A protein surface made of loops rich in glycine and threonine offers a binder few large side chains to grip, leaving mostly exposed backbone, small hydroxyl groups and modest nonpolar patches. The site examined here, on a right-handed beta helix domain-containing protein from Tetrasphaera, posed this problem to a 126-residue nanobody. All structures and binding outcomes were computed, and none was checked by experiment.

Target sequence: MMTVKNNILLHNNHNRIGVFDNTVRGGIQVAGNDSPAIRLRNNTVGHNMALRNNDVKIAFVAKNNTIGGQGQCFGNDIAPTGSGNTAGGGLTGQCTNLD

Starting nanobody: QVQLVESGGGLVQAGDSLRLSCAASGRTSSLKIMAWFRQAPGKEREFVAAIWLLFDYPYYADSVRGRFTISKDNAKNTVNLRMNSLKSEDTAIYYCAASPGNILSHYRRPEAYDYWGQGTQVTVSS

Backbone model:
Amino acid sequence: MMTVKNNILLHNNHNRIGVFDNTVRGGIQVAGNDSPAIRLRNNTVGHNMALRNNDVKIAFVAKNNTIGGQGQCFGNDIAPTGSGNTAGGGLTGQCTNLD
Amino acid sequence: QVQLVESGGGLVQAGDSLRLSCAASGRTSSLKIMAWFRQAPGKEREFVAAIWLLFDYPYYADSVRGRFTISKDNAKNTVNLRMNSLKSEDTAIYYCAASPGNILSHYRRPEAYDYWGQGTQVTVSS
Repeated sequence: MMTVKNNILLHNNHNRIGVFDNTVRGGIQVAGNDSPAIRLRNNTVGHNMALRNNDVKIAFVAKNNTIGGQGQCFGNDIAPTGSGNTAGGGLTGQCTNLD
Repeated sequence: QVQLVESGGGLVQAGDSLRLSCAASGRTSSLKIMAWFRQAPGKEREFVAAIWLLFDYPYYADSVRGRFTISKDNAKNTVNLRMNSLKSEDTAIYYCAASPGNILSHYRRPEAYDYWGQGTQVTVSS
């Protein structure tokens, strides 16, 4: 099965962020954003999904993501909420309750 | 359903290399993960390595990391375990396992796998 994307990189955004239904051979990195909401749902990620140093005002959600490597959540002003996330390399940091 | 057949076992000396193969047949397109487990006499079956088939992403037990390599040969529906620098502690029956489920959080657990091969003996003499 060929992937649609190599990576998703979302840095320094100020608007709401939605990452939905993607297939990514590499990783997803959502870092350094100052956003009303960040939501990641139903993504399949070959390597890591990293949510780092985001300032999130209203909603920070990660749900039903399948990750080959690690789910990494560090330095965010609030922890993301959600369920149904699986990571072969483990859910770490602020992500540990997202399974 | 799915049938798994291991091959490549044998008697080797410590320090040698060996390559195990697991050929999958039947409804193999539904499989999402394949793995190797091993069982030494008097011990419980233990995880060795797994591969997430979508992205060829490998996972290893700490005891084999750096010595063993799991890989997929899509042309032959085969998953291989290349074993280098073999030690007497690697002596065991090696089993191939497979699952069509999303078991990435539980790939080390034998109970998570739906299909199993018959096993192939690897014996490492010192």

Numbering runs sequentially along each chain rather than following an antibody scheme. Every replacement was made in the nanobody, in its CDR2 or CDR3 binding loop, and each design was built from and compared with the best design so far.

## Design 1: Trp52→Asn and Leu104→His

Trp52 in CDR2 lay against the target's Thr44, Val45, Thr66, Ile67 and Gly68, while Leu104 in CDR3 only grazed the loops around target Thr66 and Thr86. With Trp52→Asn and Leu104→His, the design was predicted to fall far behind the starting nanobody. No reliable binding arrangement emerged. Both replacements made nonpolar positions more polar, and their effects could not be separated.

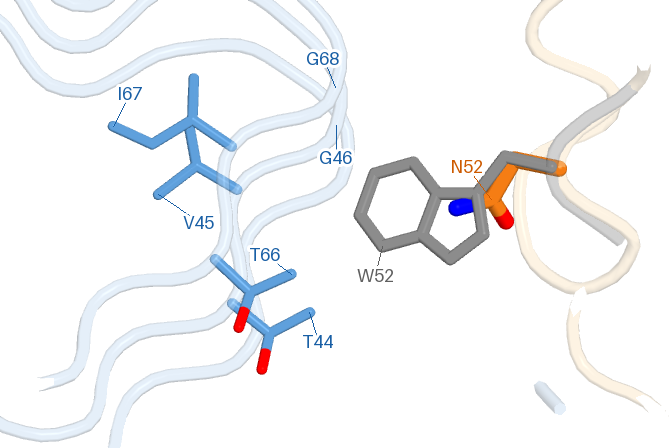
Trp52→Asn overlaid on the earlier pose near target Thr44, Val45, Thr66 and Gly68, with the old side chain gray, the new one orange and target residues blue. In every panel, a dashed line is a polar contact in that particular model; a bond that most other predictions lack is treated as absent in the text.

## Design 2: Phe55→Trp

Phe55 in CDR2 rested on target Val24, Arg25, Val45 and Gly46. Under Phe55→Trp, the modelled interaction was strongly disfavoured. The nanobody could not be placed with confidence, suggesting that the larger ring system fitted this patch poorly despite being aromatic.

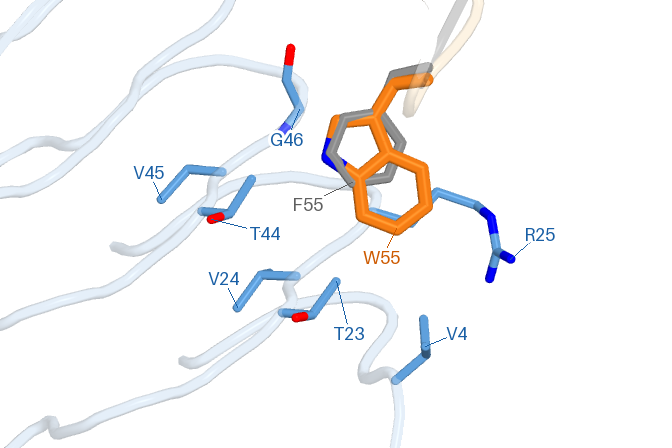
Phe55→Trp beside target Val24, Arg25, Val45 and Gly46.

## Design 3: Trp52→Val

Trp52, which spanned the target's Thr44 and Thr66 loops, was changed alone to valine. Affinity was estimated to be far lower than that of the starting nanobody, and the pose became uncertain. Valine is nonpolar but probably too small to bridge both loops as the broad indole ring did.

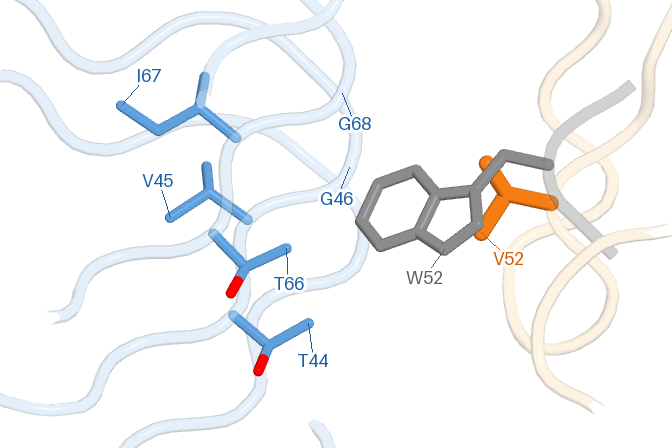
Trp52→Val beside target Thr44, Val45, Thr66, Ile67 and Gly68.

## Design 4: Phe55→Arg

Phe55→Arg exchanged the ring next to target Val24 and Arg25 for a flexible, charged chain. The predicted binding outlook was strongly negative, with no dependable pose. Lost ring contact and a positive charge near target Arg25 may both have contributed.

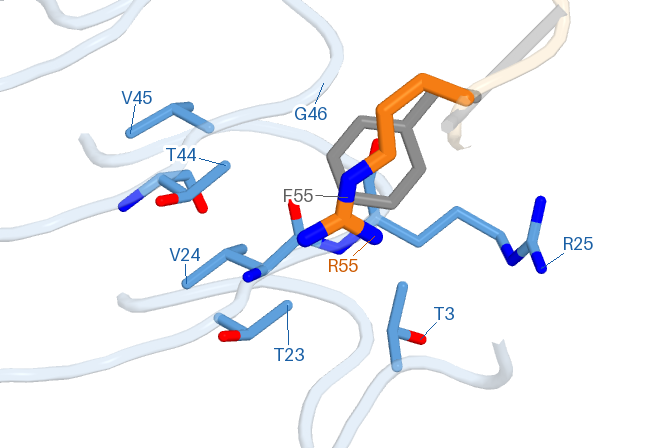
Phe55→Arg overlaid on the earlier pose near target Val24, Arg25, Val45 and Gly46.

## Design 5: Tyr107→Thr

Tyr107 in CDR3 touched target Gly88. Tyr107→Thr was computed to be roughly affinity-neutral. Threonine made no persistent target contact, so the ring apparently contributed little. The replacement was not retained.

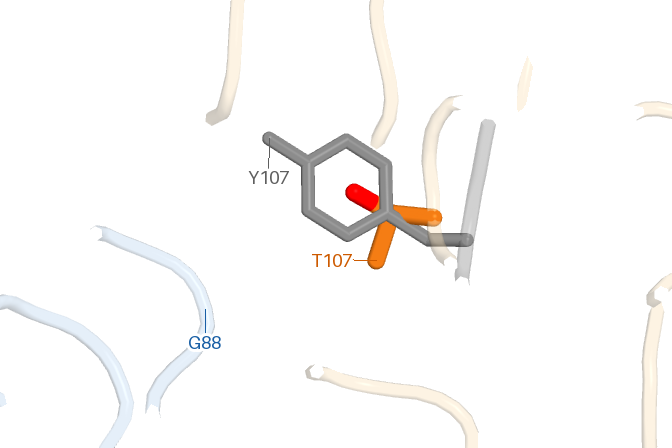
Tyr107→Thr near target Gly88.

## Design 6: Tyr57→Leu and Tyr59→Asn

In CDR2, Tyr57 lay against target His47 and Gly68, while Tyr59 hydrogen-bonded to the Gly68 backbone and covered Gly88. Combining Tyr57→Leu with Tyr59→Asn put the design far behind the starting nanobody in the prediction. No trustworthy complex resulted, and this design alone could not show which tyrosine mattered.

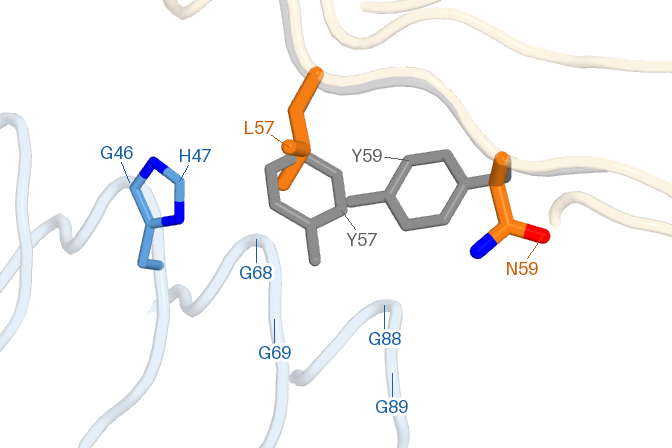
Tyr57→Leu and Tyr59→Asn overlaid on the earlier pose near target His47, Gly68 and Gly88.

## Design 7: Tyr59→Asn

Tyr59→Asn was then made alone, at the position touching target Gly68 and Gly88. The computed interaction was again heavily disfavoured and the pose unresolved. Asparagine can donate hydrogen bonds but probably lacked the reach. This replacement could account for the previous result, leaving the effect of Leu57 unknown.

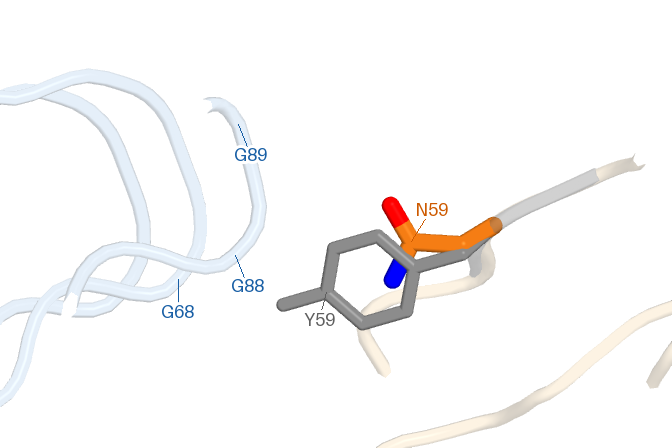
Tyr59→Asn overlaid on the earlier pose near target Gly68, Gly88 and Gly89.

## Design 8: Trp52→Ser and Leu104→Arg

Trp52→Ser removed the ring over the target's Thr44 and Thr66 loops, and Leu104→Arg put a charge where leucine had brushed the surface. Estimated affinity was far below that of the starting nanobody, with no settled pose. The result was consistent with a need for the large ring at position 52, although arginine may have added to the loss.

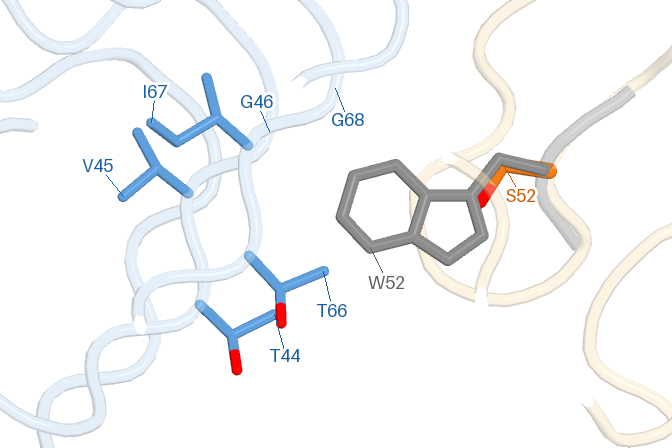
Trp52→Ser overlaid on the earlier pose near target Thr44, Val45, Thr66 and Gly68.

## Design 9: Tyr59→Phe

Tyr59→Phe kept the ring that covered target Gly88 but removed the hydroxyl available to the Gly68 backbone. The modelled binding outlook was sharply negative, and placement was unreliable. Together with the asparagine result, this suggested that the site needed a hydrogen-bonding group held at the end of a long, rigid side chain.

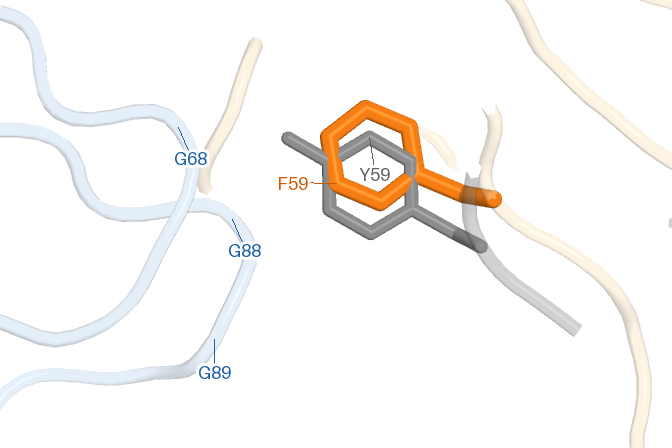
Tyr59→Phe beside target Gly68, Gly88 and Gly89.

## Design 10: Ile103→Asn

Ile103 in CDR3 had no persistent contact with the target. Ile103→Asn was predicted to enhance affinity, and this became the best design so far.

Asn103 settled against target Thr86, the nanobody's Leu104 came to rest on target Thr66, and its Ser105 hydrogen-bonded to the target's Ala87 backbone. Trp52 lost contact with target Ile67, and Asn102 gave up a hydrogen bond to target Thr86. The small polar residue probably let CDR3 sit more favourably along this polar loop.

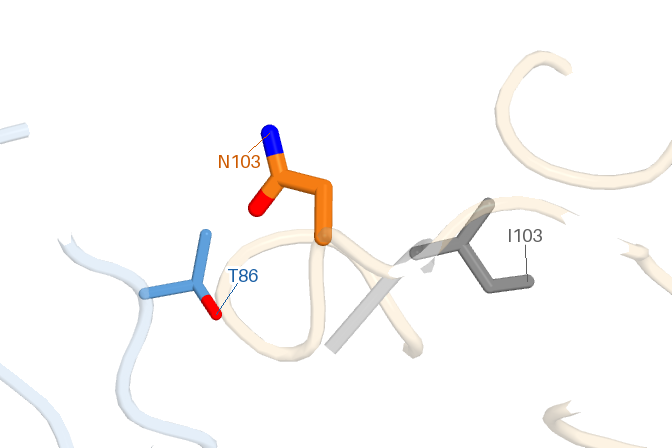
Ile103→Asn beside target Thr86.

## Design 11: Leu104→Gly

Leu104 now lay against target Thr66. With Leu104→Gly, the design was expected to trail the best design so far by a wide margin. No convincing pose remained. Glycine removed the nonpolar contact and may also have loosened CDR3.

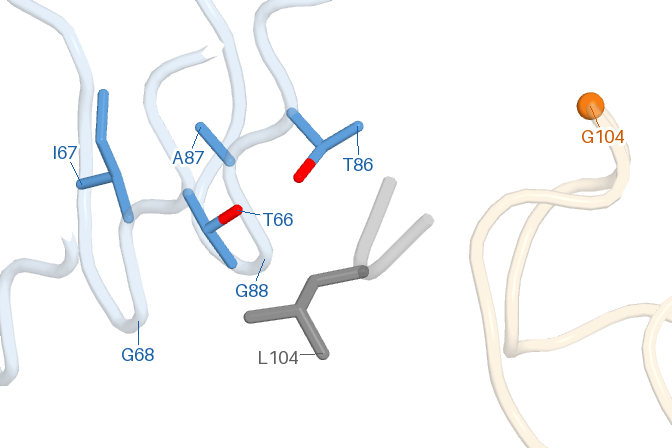
Leu104→Gly overlaid on the earlier pose near target Thr66, Thr86 and Ala87.

## Design 12: Tyr57→Arg

Tyr57 rested against target His47 and Gly68. Under Tyr57→Arg, the predicted interaction was favoured, and the replacement joined Asn103 in the best design so far. Arg57 kept the Gly68 contact and added hydrogen bonds to His47 and the Gly68 backbone. Its long chain and multiple donors probably suited the backbone left exposed by glycine.

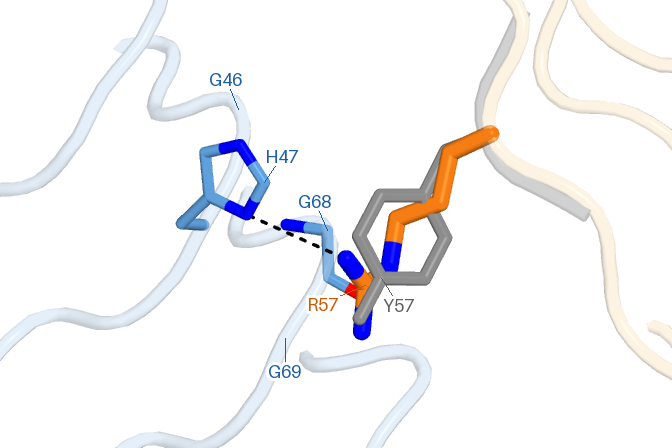
Tyr57→Arg beside target Gly46, His47, Gly68 and Gly69.

## Design 13: Phe55→Ile

At this stage Phe55 touched target Val24, Arg25 and Gly46. The affinity of the Phe55→Ile design was estimated to be much lower than that of the best design so far. Isoleucine still met Arg25 and Gly46 but lost Val24. Since larger, charged and branched replacements had all fared badly, the patch appeared to need the size and flatness of a phenyl ring.

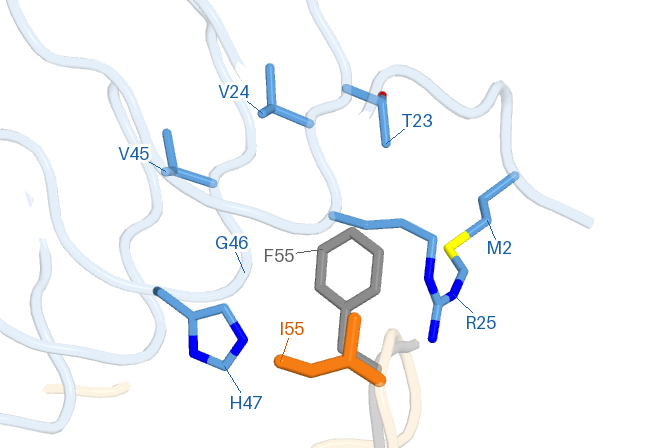
Phe55→Ile beside target Val24, Arg25 and Gly46.

## Design 14: Ala112→Lys

Ala112 in CDR3 made no steady contact with the target. For Ala112→Lys, the computed binding outlook was about neutral, and the replacement was not kept. Lysine also stayed clear of the target. Hydrogen bonds to target Thr86 shifted from the nanobody's Asn102 to its residues 103 to 105, with no evident net benefit.

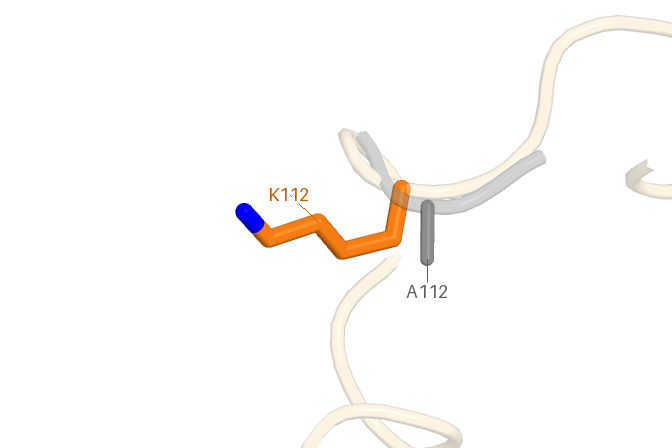
Ala112→Lys, with no target residue close enough to be drawn.

## Design 15: Tyr59→Leu and Asn102→Phe

Tyr59 engaged target Gly68 and Gly88, while Asn102 in CDR3 touched target Thr66 and bonded through its backbone to Thr86. Together, Tyr59→Leu and Asn102→Phe were predicted to reduce affinity severely. The pose was indeterminate. Losing the tyrosine hydroxyl may have been enough, so the effect of Phe102 remained unknown.

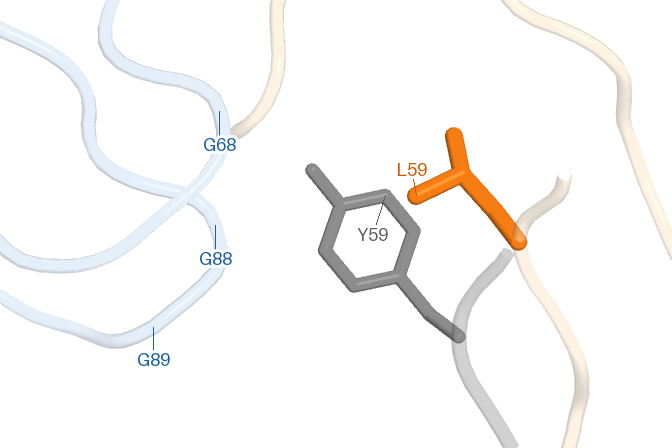
Tyr59→Leu beside target Gly68, Gly88 and Gly89.

## Design 16: Leu104→Phe

Leu104→Phe enlarged the side chain resting on target Thr66. The design was modelled to come out far behind the best design so far. Phe104 still touched Thr66, but the nanobody's Asn102 lost its packing against that residue, as did Asn103 against target Thr86. The ring probably displaced its neighbours. With the glycine result, this pointed to a narrow size preference.

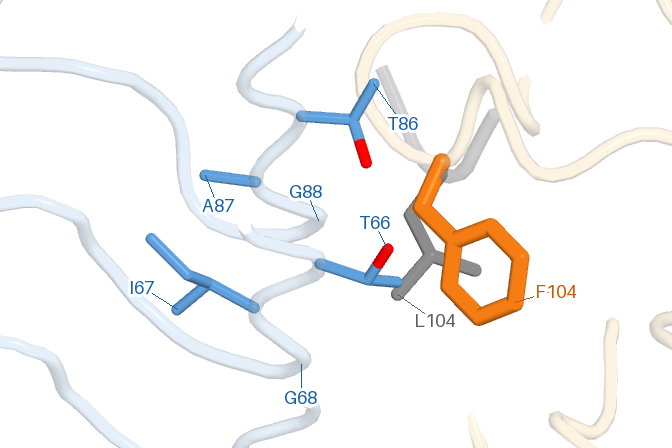
Leu104→Phe beside target Thr66, Thr86 and Ala87.

## Design 17: Leu104→Asn and Tyr107→Phe

Leu104→Asn altered the contact with target Thr66, and Tyr107→Phe altered the one with Gly88. The predicted interaction was strongly disfavoured, and no credible pose was found. Because position 107 had earlier tolerated threonine, the polar residue at 104 was the likelier cause, although it was not tested alone.

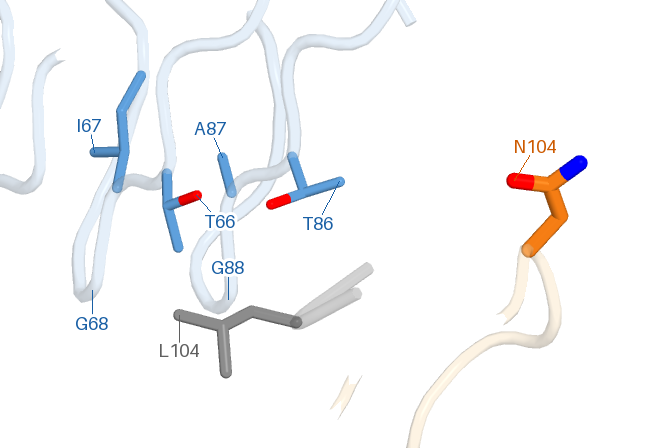
Leu104→Asn overlaid on the earlier pose near target Thr66, Thr86 and Gly88.

## Design 18: Phe55→Met and Tyr59→Arg

Phe55→Met replaced the ring on target Val24, Arg25 and Gly46, and Tyr59→Arg replaced the one at Gly68 and Gly88. Affinity was estimated to be far below that of the best design so far, and the binding arrangement was uncertain. Flexible chains had replaced rigid rings at two sensitive positions, and either could have been responsible.

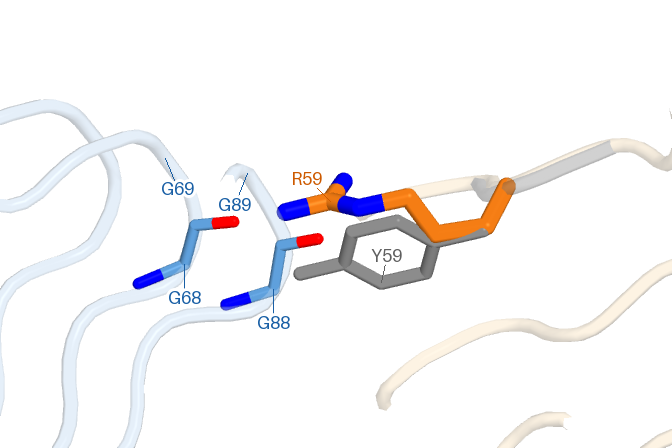
Tyr59→Arg overlaid on the earlier pose near target Gly68, Gly69, Gly88 and Gly89.

## Design 19: Asp56→Glu and Pro100→Val

Neither Asp56 in CDR2 nor Pro100 in CDR3 held a steady target contact. With Asp56→Glu and Pro100→Val, the predicted binding outlook was positive, and both were retained. Neither new residue engaged the target, so contacts did not explain the gain, and it could not be assigned to either replacement.

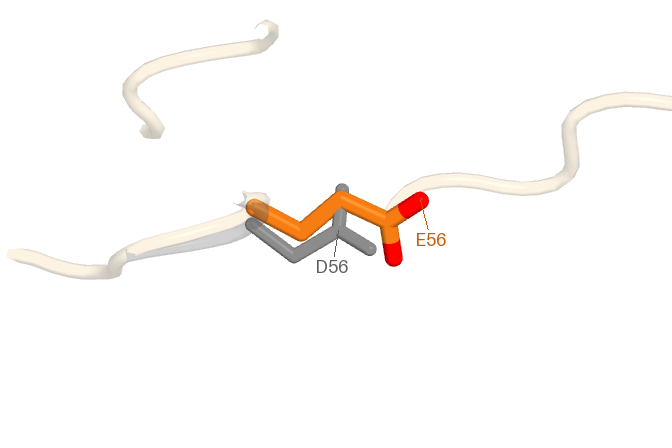
Asp56→Glu, with no target residue close enough to be drawn.

## The final design and the needs of the site

The best design overall carried Asp56→Glu, Tyr57→Arg, Pro100→Val and Ile103→Asn. It was predicted to bind far better than the starting nanobody, with a confidently modelled interface.

Final nanobody: QVQLVESGGGLVQAGDSLRLSCAASGRTSSLKIMAWFRQAPGKEREFVAAIWLLFERPYYADSVRGRFTISKDNAKNTVNLRMNSLKSEDTAIYYCAASVGNNLSHYRRPEAYDYWGQGTQVTVSS

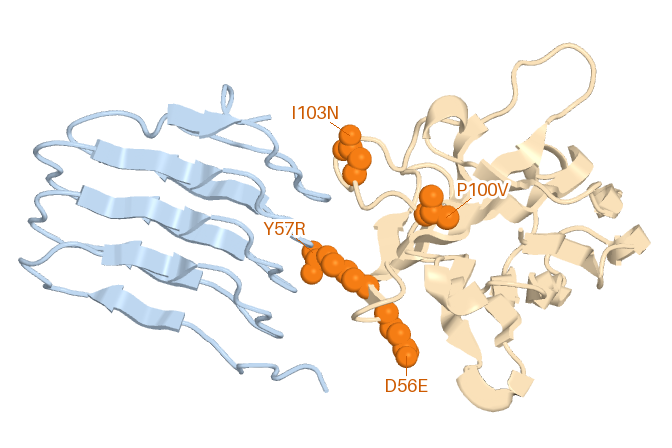
The final complex, with the target pale blue, the nanobody pale orange and side chains that differ from the start shown as orange spheres.

In CDR2, the predictions favoured keeping the aromatic residues Trp52, Phe55 and Tyr59. Broad Trp52 bridged the target's Thr44 and Thr66 loops, Phe55 covered target Val24, Arg25 and Gly46, and Tyr59 lay on target Gly88 while bonding to the Gly68 backbone. At position 57 they favoured a long hydrogen-bond donor, arginine, whose bond to the Gly68 backbone persisted in the final model although the one to His47 did not.

In CDR3, they favoured small, polar Asn103 against target Thr86 and medium-sized, nonpolar Leu104 against target Thr66. The nanobody's Asn102 and Ser105 added hydrogen bonds to target Thr86 and Ala87, although neither was varied alone. Positions 107 and 112 each tolerated a replacement, and Glu56 and Val100 were favoured only as a pair.

The predictions argued against shrinking Trp52, changing the size or shape of Phe55, removing the hydroxyl or reach of Tyr59, and making Leu104 much smaller or bulkier. Overall, they favoured closely fitted nonpolar side chains on these loops, with polar groups placed to meet the target's exposed backbone and threonines.